# Minibinder design review: the Williamsia DUF4314 domain-containing protein

Target sequence: MRAGQRVLWADLSRDPHVQKGTVIAEPVQAWTPNDLTATAPDAGMVAVQWDGDVAPGWEYTQELADAS

Starting binder sequence: SAEARKALARRYIADAEADRDEMAALVERFPGNRELFGLLVVQARLIEDQDEKVRTEPSISMNEVIGFRRNTRKVLIAFERALARARQ

The predicted pose of the binder on its target:
């Protein structure tokens, strides 16, 4: 996936409240799965700015689908 | 409707609980890994907190609940990858 690509989380691709996002260039902040440890992003992750969210998140590309 | 939105939010919580249950099953099969147990304990608490929020807040954001469900899946994937690496 490339910066600027529009994506959605594939598990909810047909949900009436599906949220779309944009793949962005690597953000500066570390990733943490849930408050235990801040770490480098895992292999196969890209940064996504989800529509309506304040900050981007690291996402596994296997969980994303194209949302052109 | 507000009722349909709340029902959908509760479904997202139930899906996160299923991911938690998968993590719990993996911890039970591989009990010596304290990092995996720690991830499970923290995520289980976050699910309880989010469930309370869905039940008690008059207009919780659907993006917040969707993001929470998505984030719980990420914890499960990170969990599975950490386990696969430890078995190499």
């Amino acid at each position: 996936m490339r910066a600027g690509q529009r994506v959605l989380w594939a598990d909810l691709s047909r949900d009436p409240h599906v949220q779309k996002g944009t793949v962005i260039a690597e953000p500066v902040q570390a990733w943490t799965p849930n408050d235990l440890t801040a770490t480098a992003p895992d292999a196969g992750m890209v940064a996504v700015q989800w529509d309506g969210d304040v900050a981007p998140g690291w996402e596994y590309t296997q969980e994303l689908a194209d949302a052109s | 409707s507000a009722e349909a939105r709340k029902a959908l939010a509760r479904r997202y919580i139930a899906d996160a609980e299923a991911d938690r249950d998968e993590m719990a099953a993996l911890v039970e099969r591989f009990p010596g890994n304290r990092e995996l147990f720690g991830l499970l304990v923290v995520q289980a608490r976050l699910i309880e907190d989010q469930d309370e929020k869905v039940r008690t807040e008059p207009s919780i954001s659907m993006n917040e609940v969707i993001g929470f469900r998505r984030n719980t899946r990420k914890v499960l994937i990170a969990f599975e990858r950490a386990l696969a690496r430890a078995r190499q």

All structures and outcomes here were computed by a predictive model rather than measured, and real binding may differ.

## Round 1: Y12R, L46K

Binder Y12, on helix 1, lay against target L12 and hydrogen-bonded to target D15, while L46 on helix 2 grazed target N34. Making both basic was predicted to be harmful, and the starting design remained the incumbent. Neither new side chain held a contact, so losing the aromatic ring beside target L12 may have contributed.

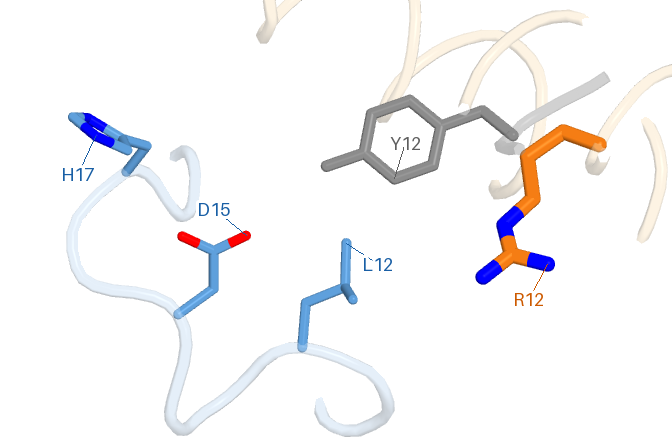
Y12R near target L12, D15 and H17, with the old side chain gray, the new one orange and target residues blue. Throughout, dashed lines are the polar contacts of just the one model drawn; some don't hold up in repeat predictions, and the text doesn't count them.

## Round 2: L8R, R81Q, R85Y

Binder L8 touched target H17. On helix 3, R81 met target Y60 and the A43 backbone, and R85 paired with target D42. The three substitutions were predicted to be severely damaging and were dropped. No reliable binding arrangement emerged, possibly because two positive charges had been removed near target D42.

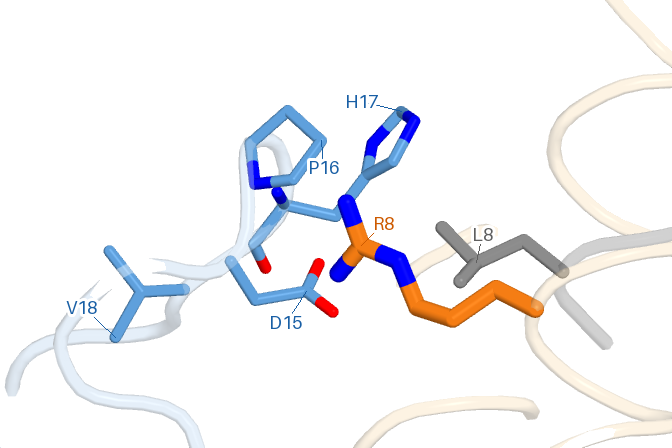
L8R overlaid on the earlier pose, beside target D15 and H17.

## Round 3: R70Y, K74R

Binder R70 lay against target W9 and W50, hydrogen-bonded to Q19 and formed salt bridges with D53 and E59. Binder K74 engaged target E59, Y60 and the W58 backbone. This pair was predicted to be very harmful, leaving the incumbent in place. The variant could not be placed with confidence; tyrosine's inability to form arginine's salt bridges was one plausible cause.

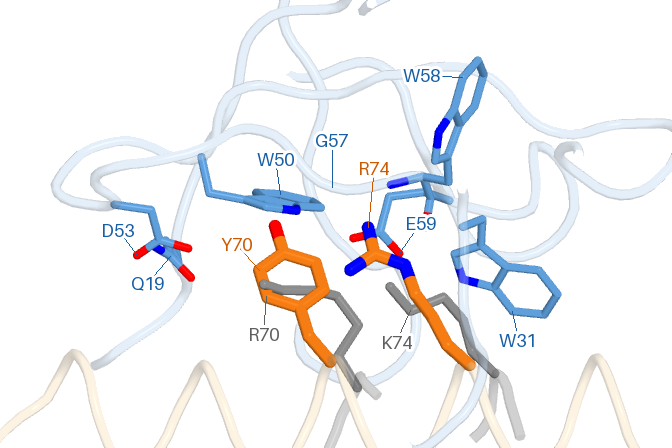
R70Y and K74R overlaid on the earlier pose, near target W50, D53 and E59.

## Round 4: L8S, N63G, R70S

Three binder side chains shrank: L8 at target H17, N63 at target Q19, and R70 among the target's tryptophans and carboxylates. Predicted to be damaging, the set was discarded. The binder shifted, with S8 disengaged and G63 making only glancing contacts. S70 touched target W9 and hydrogen-bonded to E63, probably a poor exchange for arginine's network.

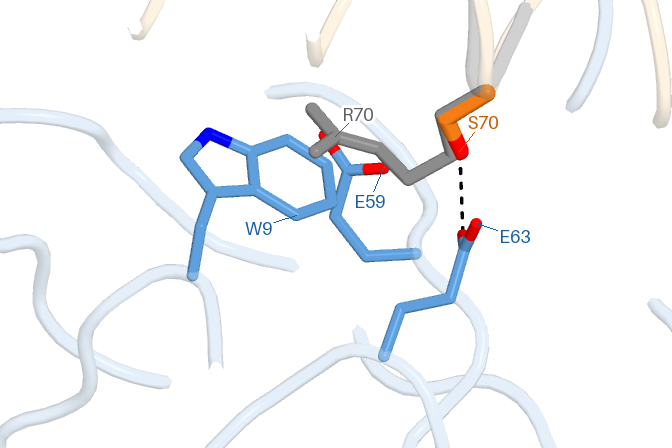
R70S near target W9, E59 and E63, with the old binder overlaid on the new pose.

## Round 5: G38W, N63H, I66M

Binder G38 skimmed target L36, N63 met target Q19, and I66 rested on target L12 and H17. Their replacement was predicted to be harmful and was not kept. Binder W38 reached target L36 and the P33 backbone, and H63 hydrogen-bonded to target D53. However, M66 scarcely reached target L12 and helix 1 lost contacts, which may have outweighed those gains.

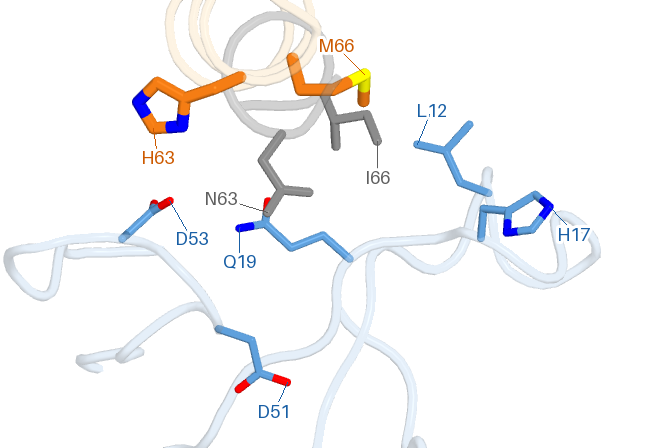
I66M and N63H near target L12, H17, Q19 and D53.

## Round 6: R11M, K74E

Binder R11 formed a salt bridge with target D15, as K74 did with target E59. Neutralizing one and reversing the other was predicted to be highly damaging, so the incumbent stood. No dependable complex was obtained. A glutamate facing target E59 would likely be repelled, although the two substitutions were not tested separately.

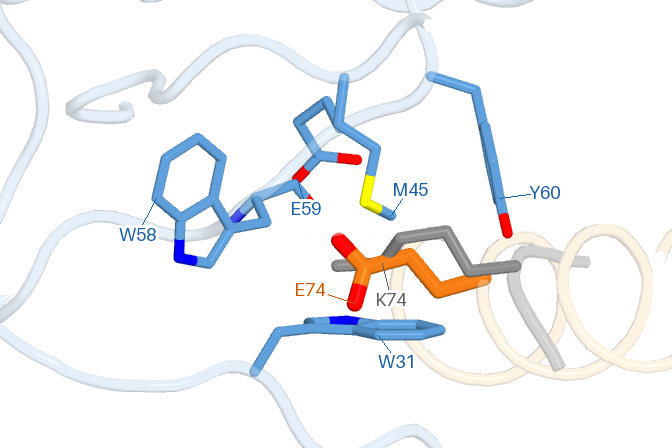
K74E overlaid on the earlier pose, near target W58, E59 and Y60.

## Round 7: Q50F, R69K, A78R

Binder Q50 had no stable partner, R69 contacted target W9 and L12 and paired with D11, and A78 touched target W31. The combination, predicted to be harmful, was set aside. In a shifted pose, binder R78 paired with target D42, while F50 and K69 held no contacts. Accommodating a long, charged residue at 78 may have drawn helix 1 away from its partners.

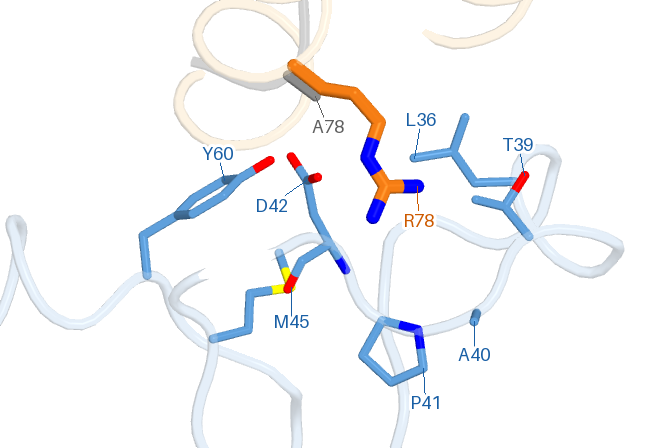
A78R near target L36, D42 and Y60.

## Round 8: A14R, E52R, G67A

None of these binder positions, one on each helix, consistently touched the target. Changing them was predicted to be damaging, and the incumbent stayed. The new residues also lacked partners, yet binder L39 and Q43 lost their hydrogen bonds to target N34. Direct contacts did not explain this.

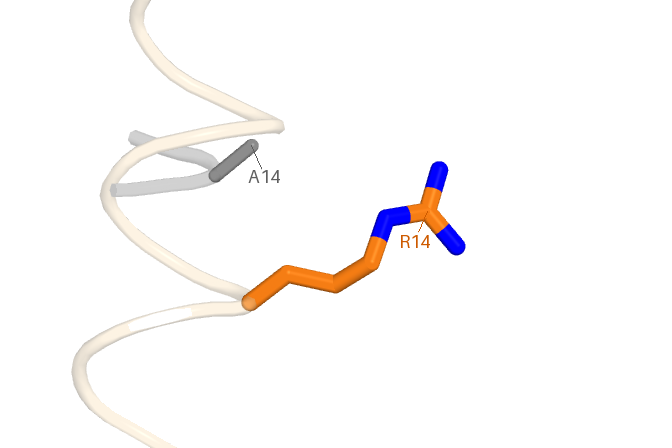
A14R, with no target residue close enough to be drawn.

## Round 9: R69V, A78I

Branched hydrophobic residues replaced binder R69, which touched target W9, D11 and L12, and A78, which touched target W31. The pair was predicted to be tolerated but did not displace the incumbent. Binder V69 disengaged, I78 spanned target W31 and P33, and binder R73 took over the salt bridge to target D11, perhaps compensating for the missing arginine.

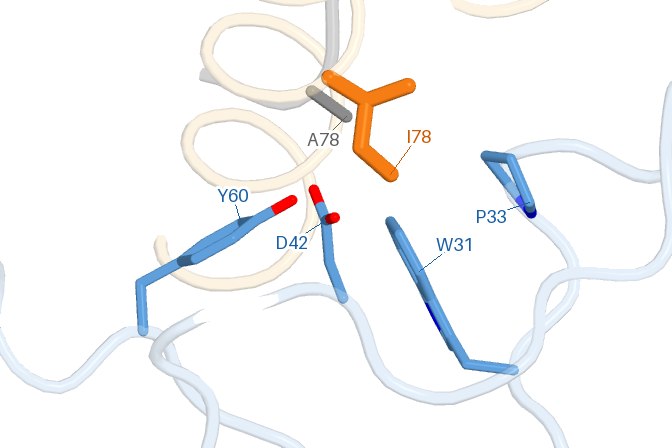
A78I near target W31 and P33.

## Round 10: R73K, A78V

Binder R73 lay along target W9 and paired with E63, and A78 sat against target W31. These substitutions were predicted to be advantageous, and the variant became the incumbent. K73 kept its contact with target W9 and bridged both D11 and E63, while V78 stayed on target W31. Binder R69 and R70 gave up their salt bridges to target D11 and D53, respectively. One amine serving two carboxylates, or more nonpolar surface against the tryptophan, could have supplied the gain.

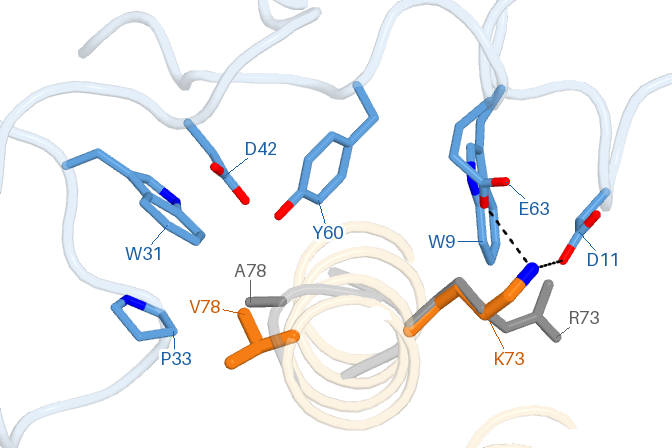
R73K and A78V near target W9, D11, W31 and E63.

## Round 11: V42I, R69S

In the new incumbent, binder V42 rested on target N34 and L36, and R69 on target W9. Replacing both was predicted to be very damaging, and neither change was retained. I42 only brushed target N34, S69 had no partner, and binder Y12 lost its contacts. Because removing R69 had been tolerated in round 9, crowding at 42 was a reasonable but unproven suspect.

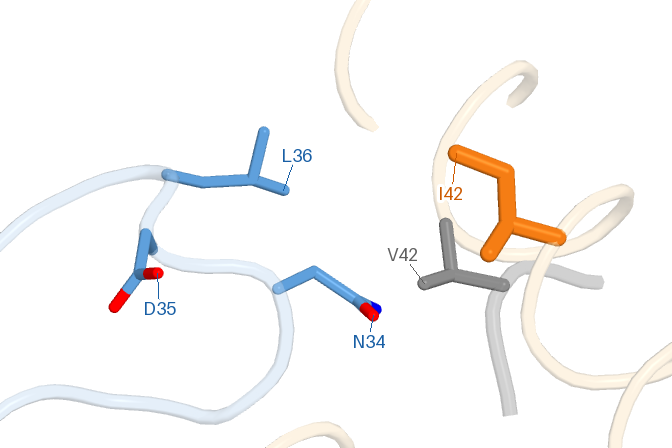
V42I near target N34, D35 and L36.

## Round 12: Y12F, I77M, R81I

Binder Y12 engaged target L12 and D15, I77 lay against target Y60 and E63, and R81 linked target D42, Y60 and the A43 backbone. The nonpolar replacements were predicted to be severely harmful and were dropped. F12 disengaged, M77 added target Q62, and I81 kept only target Y60. The added packing apparently could not offset the lost polar bonds.

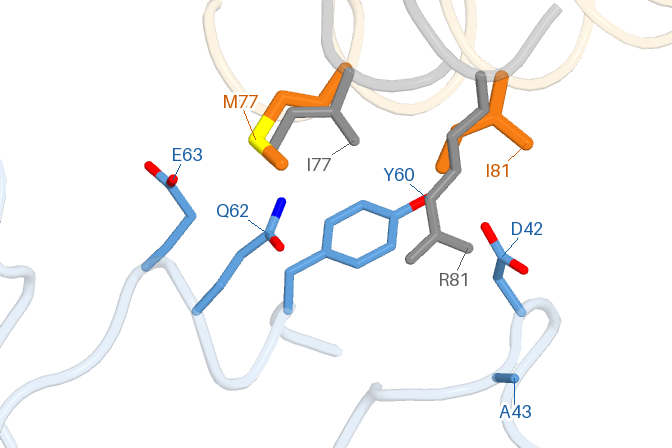
R81I and I77M near target D42, A43, Y60 and Q62.

## Round 13: L39F, R70M

Binder L39 touched target L36 and made a backbone hydrogen bond with N34, while R70 engaged target W9, Q19, W50 and E59. With the pair predicted to be highly damaging, the incumbent held. The pose moved, F39 lost contact, and M70 lay on target W9 and L12. As in rounds 3 and 4, an uncharged residue at 70 could not pair with target E59, a likely part of the cost.

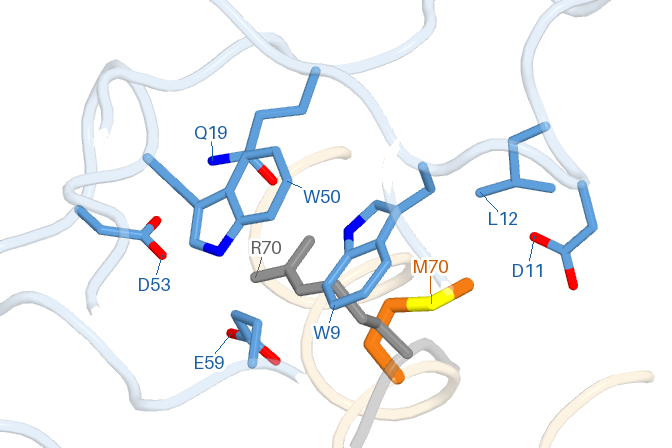
R70M near target W9, L12, W50 and E59.

## Round 14: K73Y, I77H, R81K

Along helix 3, K73 bridged target D11 and E63, I77 covered target Y60 and E63, and R81 bonded to target D42 and A43. The set was predicted to be very harmful and was not adopted. Y73 still touched target W9 and E63, H77 hydrogen-bonded to target Q62, and K81 retained only target Y60. The missing salt bridges at 73 and 81 offered a plausible explanation.

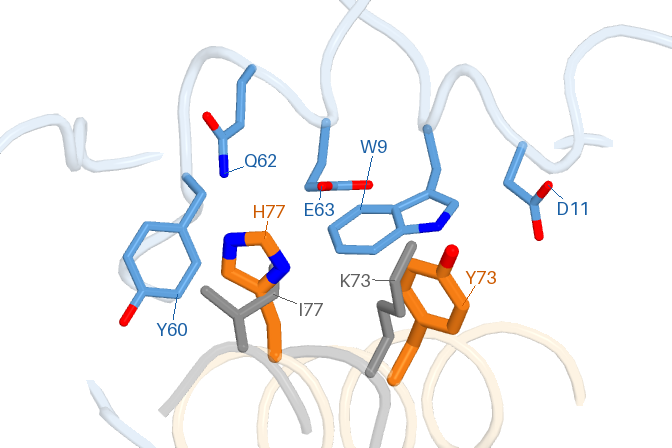
K73Y and I77H near target W9, D11, Y60 and E63.

## Round 15: L46I, I77Y

Binder L46 grazed target N34 and D35, and I77 sat on target Y60 and E63. Predicted to be severely damaging, these substitutions were discarded. I46 skimmed target W31, and Y77 kept both partners while adding a hydrogen bond to target E63. Binder Y12 and L39 lost contacts, however, suggesting that local gains came at the expense of fit elsewhere.

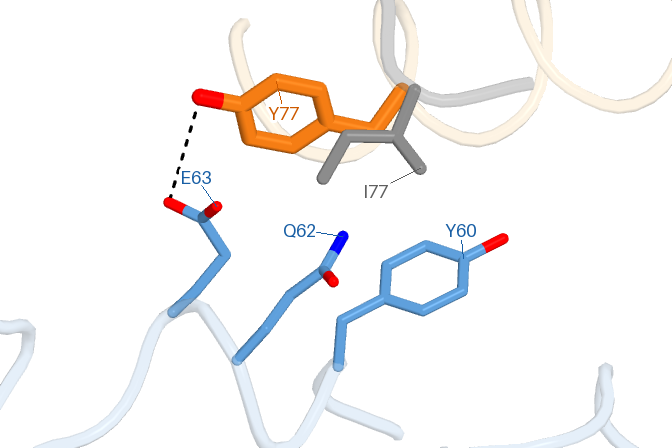
I77Y near target Y60, Q62 and E63.

## Round 16: I66T, K73R

Threonine replaced binder I66, which touched target L12 and H17, and arginine returned at 73, where lysine had bridged target D11 and E63. The change was predicted to be harmless, though the incumbent was retained. T66 still met target L12, R73 made both salt bridges, and binder R69 paired with target D11 again. Either basic residue therefore seemed workable at 73.

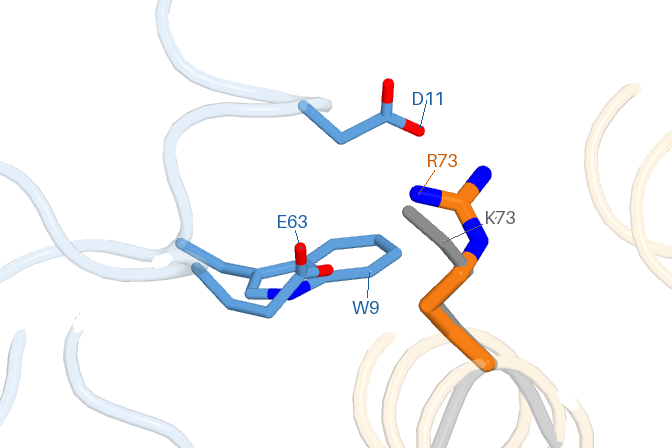
K73R near target W9, D11 and E63.

## Round 17: Y12H, V42A, A82I

Binder Y12 touched target L12 and hydrogen-bonded to D15, V42 met target N34 and L36, and A82 had no stable partner. Together the substitutions were predicted to be helpful, and all three entered the incumbent. H12 kept only target L12, A42 kept only target L36, and I82 remained unengaged. Binder I66 traded target H17 for W9, and R70 lost its bond to target Q19. The contacts did not clearly explain the gain, although less bulk beside the target loop would fit round 11.

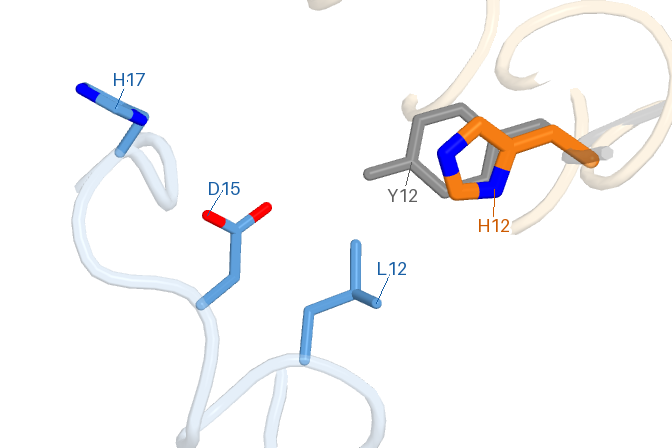
Y12H near target L12, D15 and H17.

## Round 18: N63Y, I66D

Binder N63 rested against target Q19, and I66 against target W9 and L12. This pair was predicted to be highly damaging and was dropped. The binder shifted, with Y63 touching target Q19 and D51. D66 hydrogen-bonded to the target Q19 backbone but sat against L12 and near D15, where desolvation and charge repulsion were likely penalties.

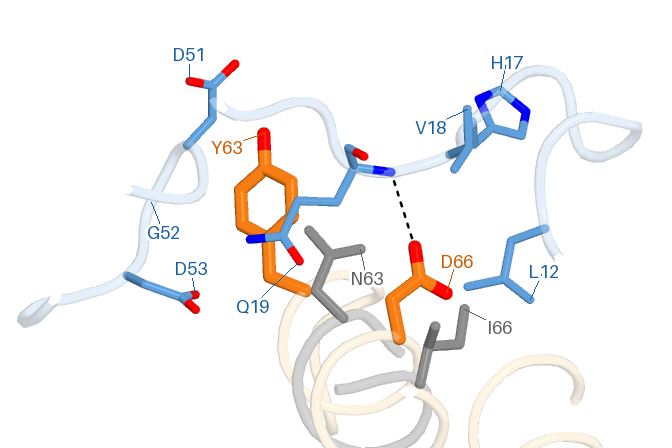
I66D and N63Y near target L12, Q19 and D51.

## The final design

The best design overall came from round 17 and carried Y12H, V42A, R73K, A78V and A82I. It was predicted to improve on the start, and its interface was modelled with confidence.

Final binder sequence: SAEARKALARRHIADAEADRDEMAALVERFPGNRELFGLLVAQARLIEDQDEKVRTEPSISMNEVIGFRRNTKKVLIVFERILARARQ

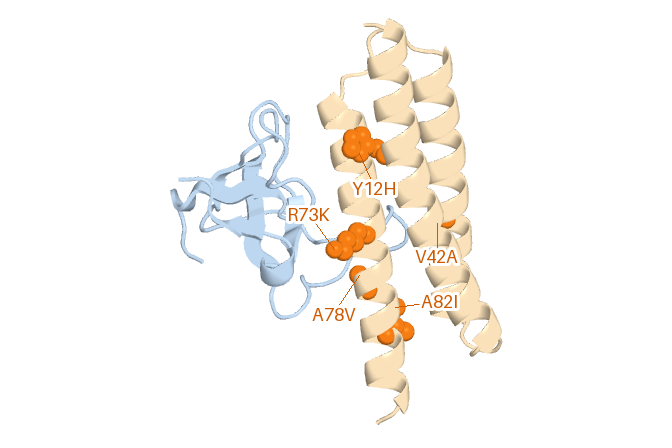
The final complex, with the target pale blue, the binder pale orange and side chains that differ from the start as orange spheres.

## What the predictions favored

Because substitutions always came in groups, preferences at single positions remained inferences. Binder helix 3 carried most of the interface, using long basic side chains that could lie on aromatic rings while reaching carboxylates. The predictions favored arginine at 70 for target W9, W50 and E59; lysine or arginine at 73 for target W9, D11 and E63; lysine at 74 for target W58, E59 and Y60; and arginine at 81 for target D42, A43 and Y60.

Around these, the predictions favored compact, branched residues: isoleucine or threonine at 66 against target L12, isoleucine at 77 against target Y60, and valine at 78 against target W31, where isoleucine also seemed acceptable. On helix 2, L39, a small A42, the hydrogen-bonding Q43 and L46 suited the target's P33–L36 loop. On helix 1, histidine or tyrosine at 12 covered target L12.

The changes to avoid, by these predictions, were removing positive charge at binder 70, 73, 74 or 81, placing an acid at 66 or 74, and adding bulk at 39, 42 or 77. New hydrogen bonds did not rescue variants that lost existing contacts on helices 1 and 2.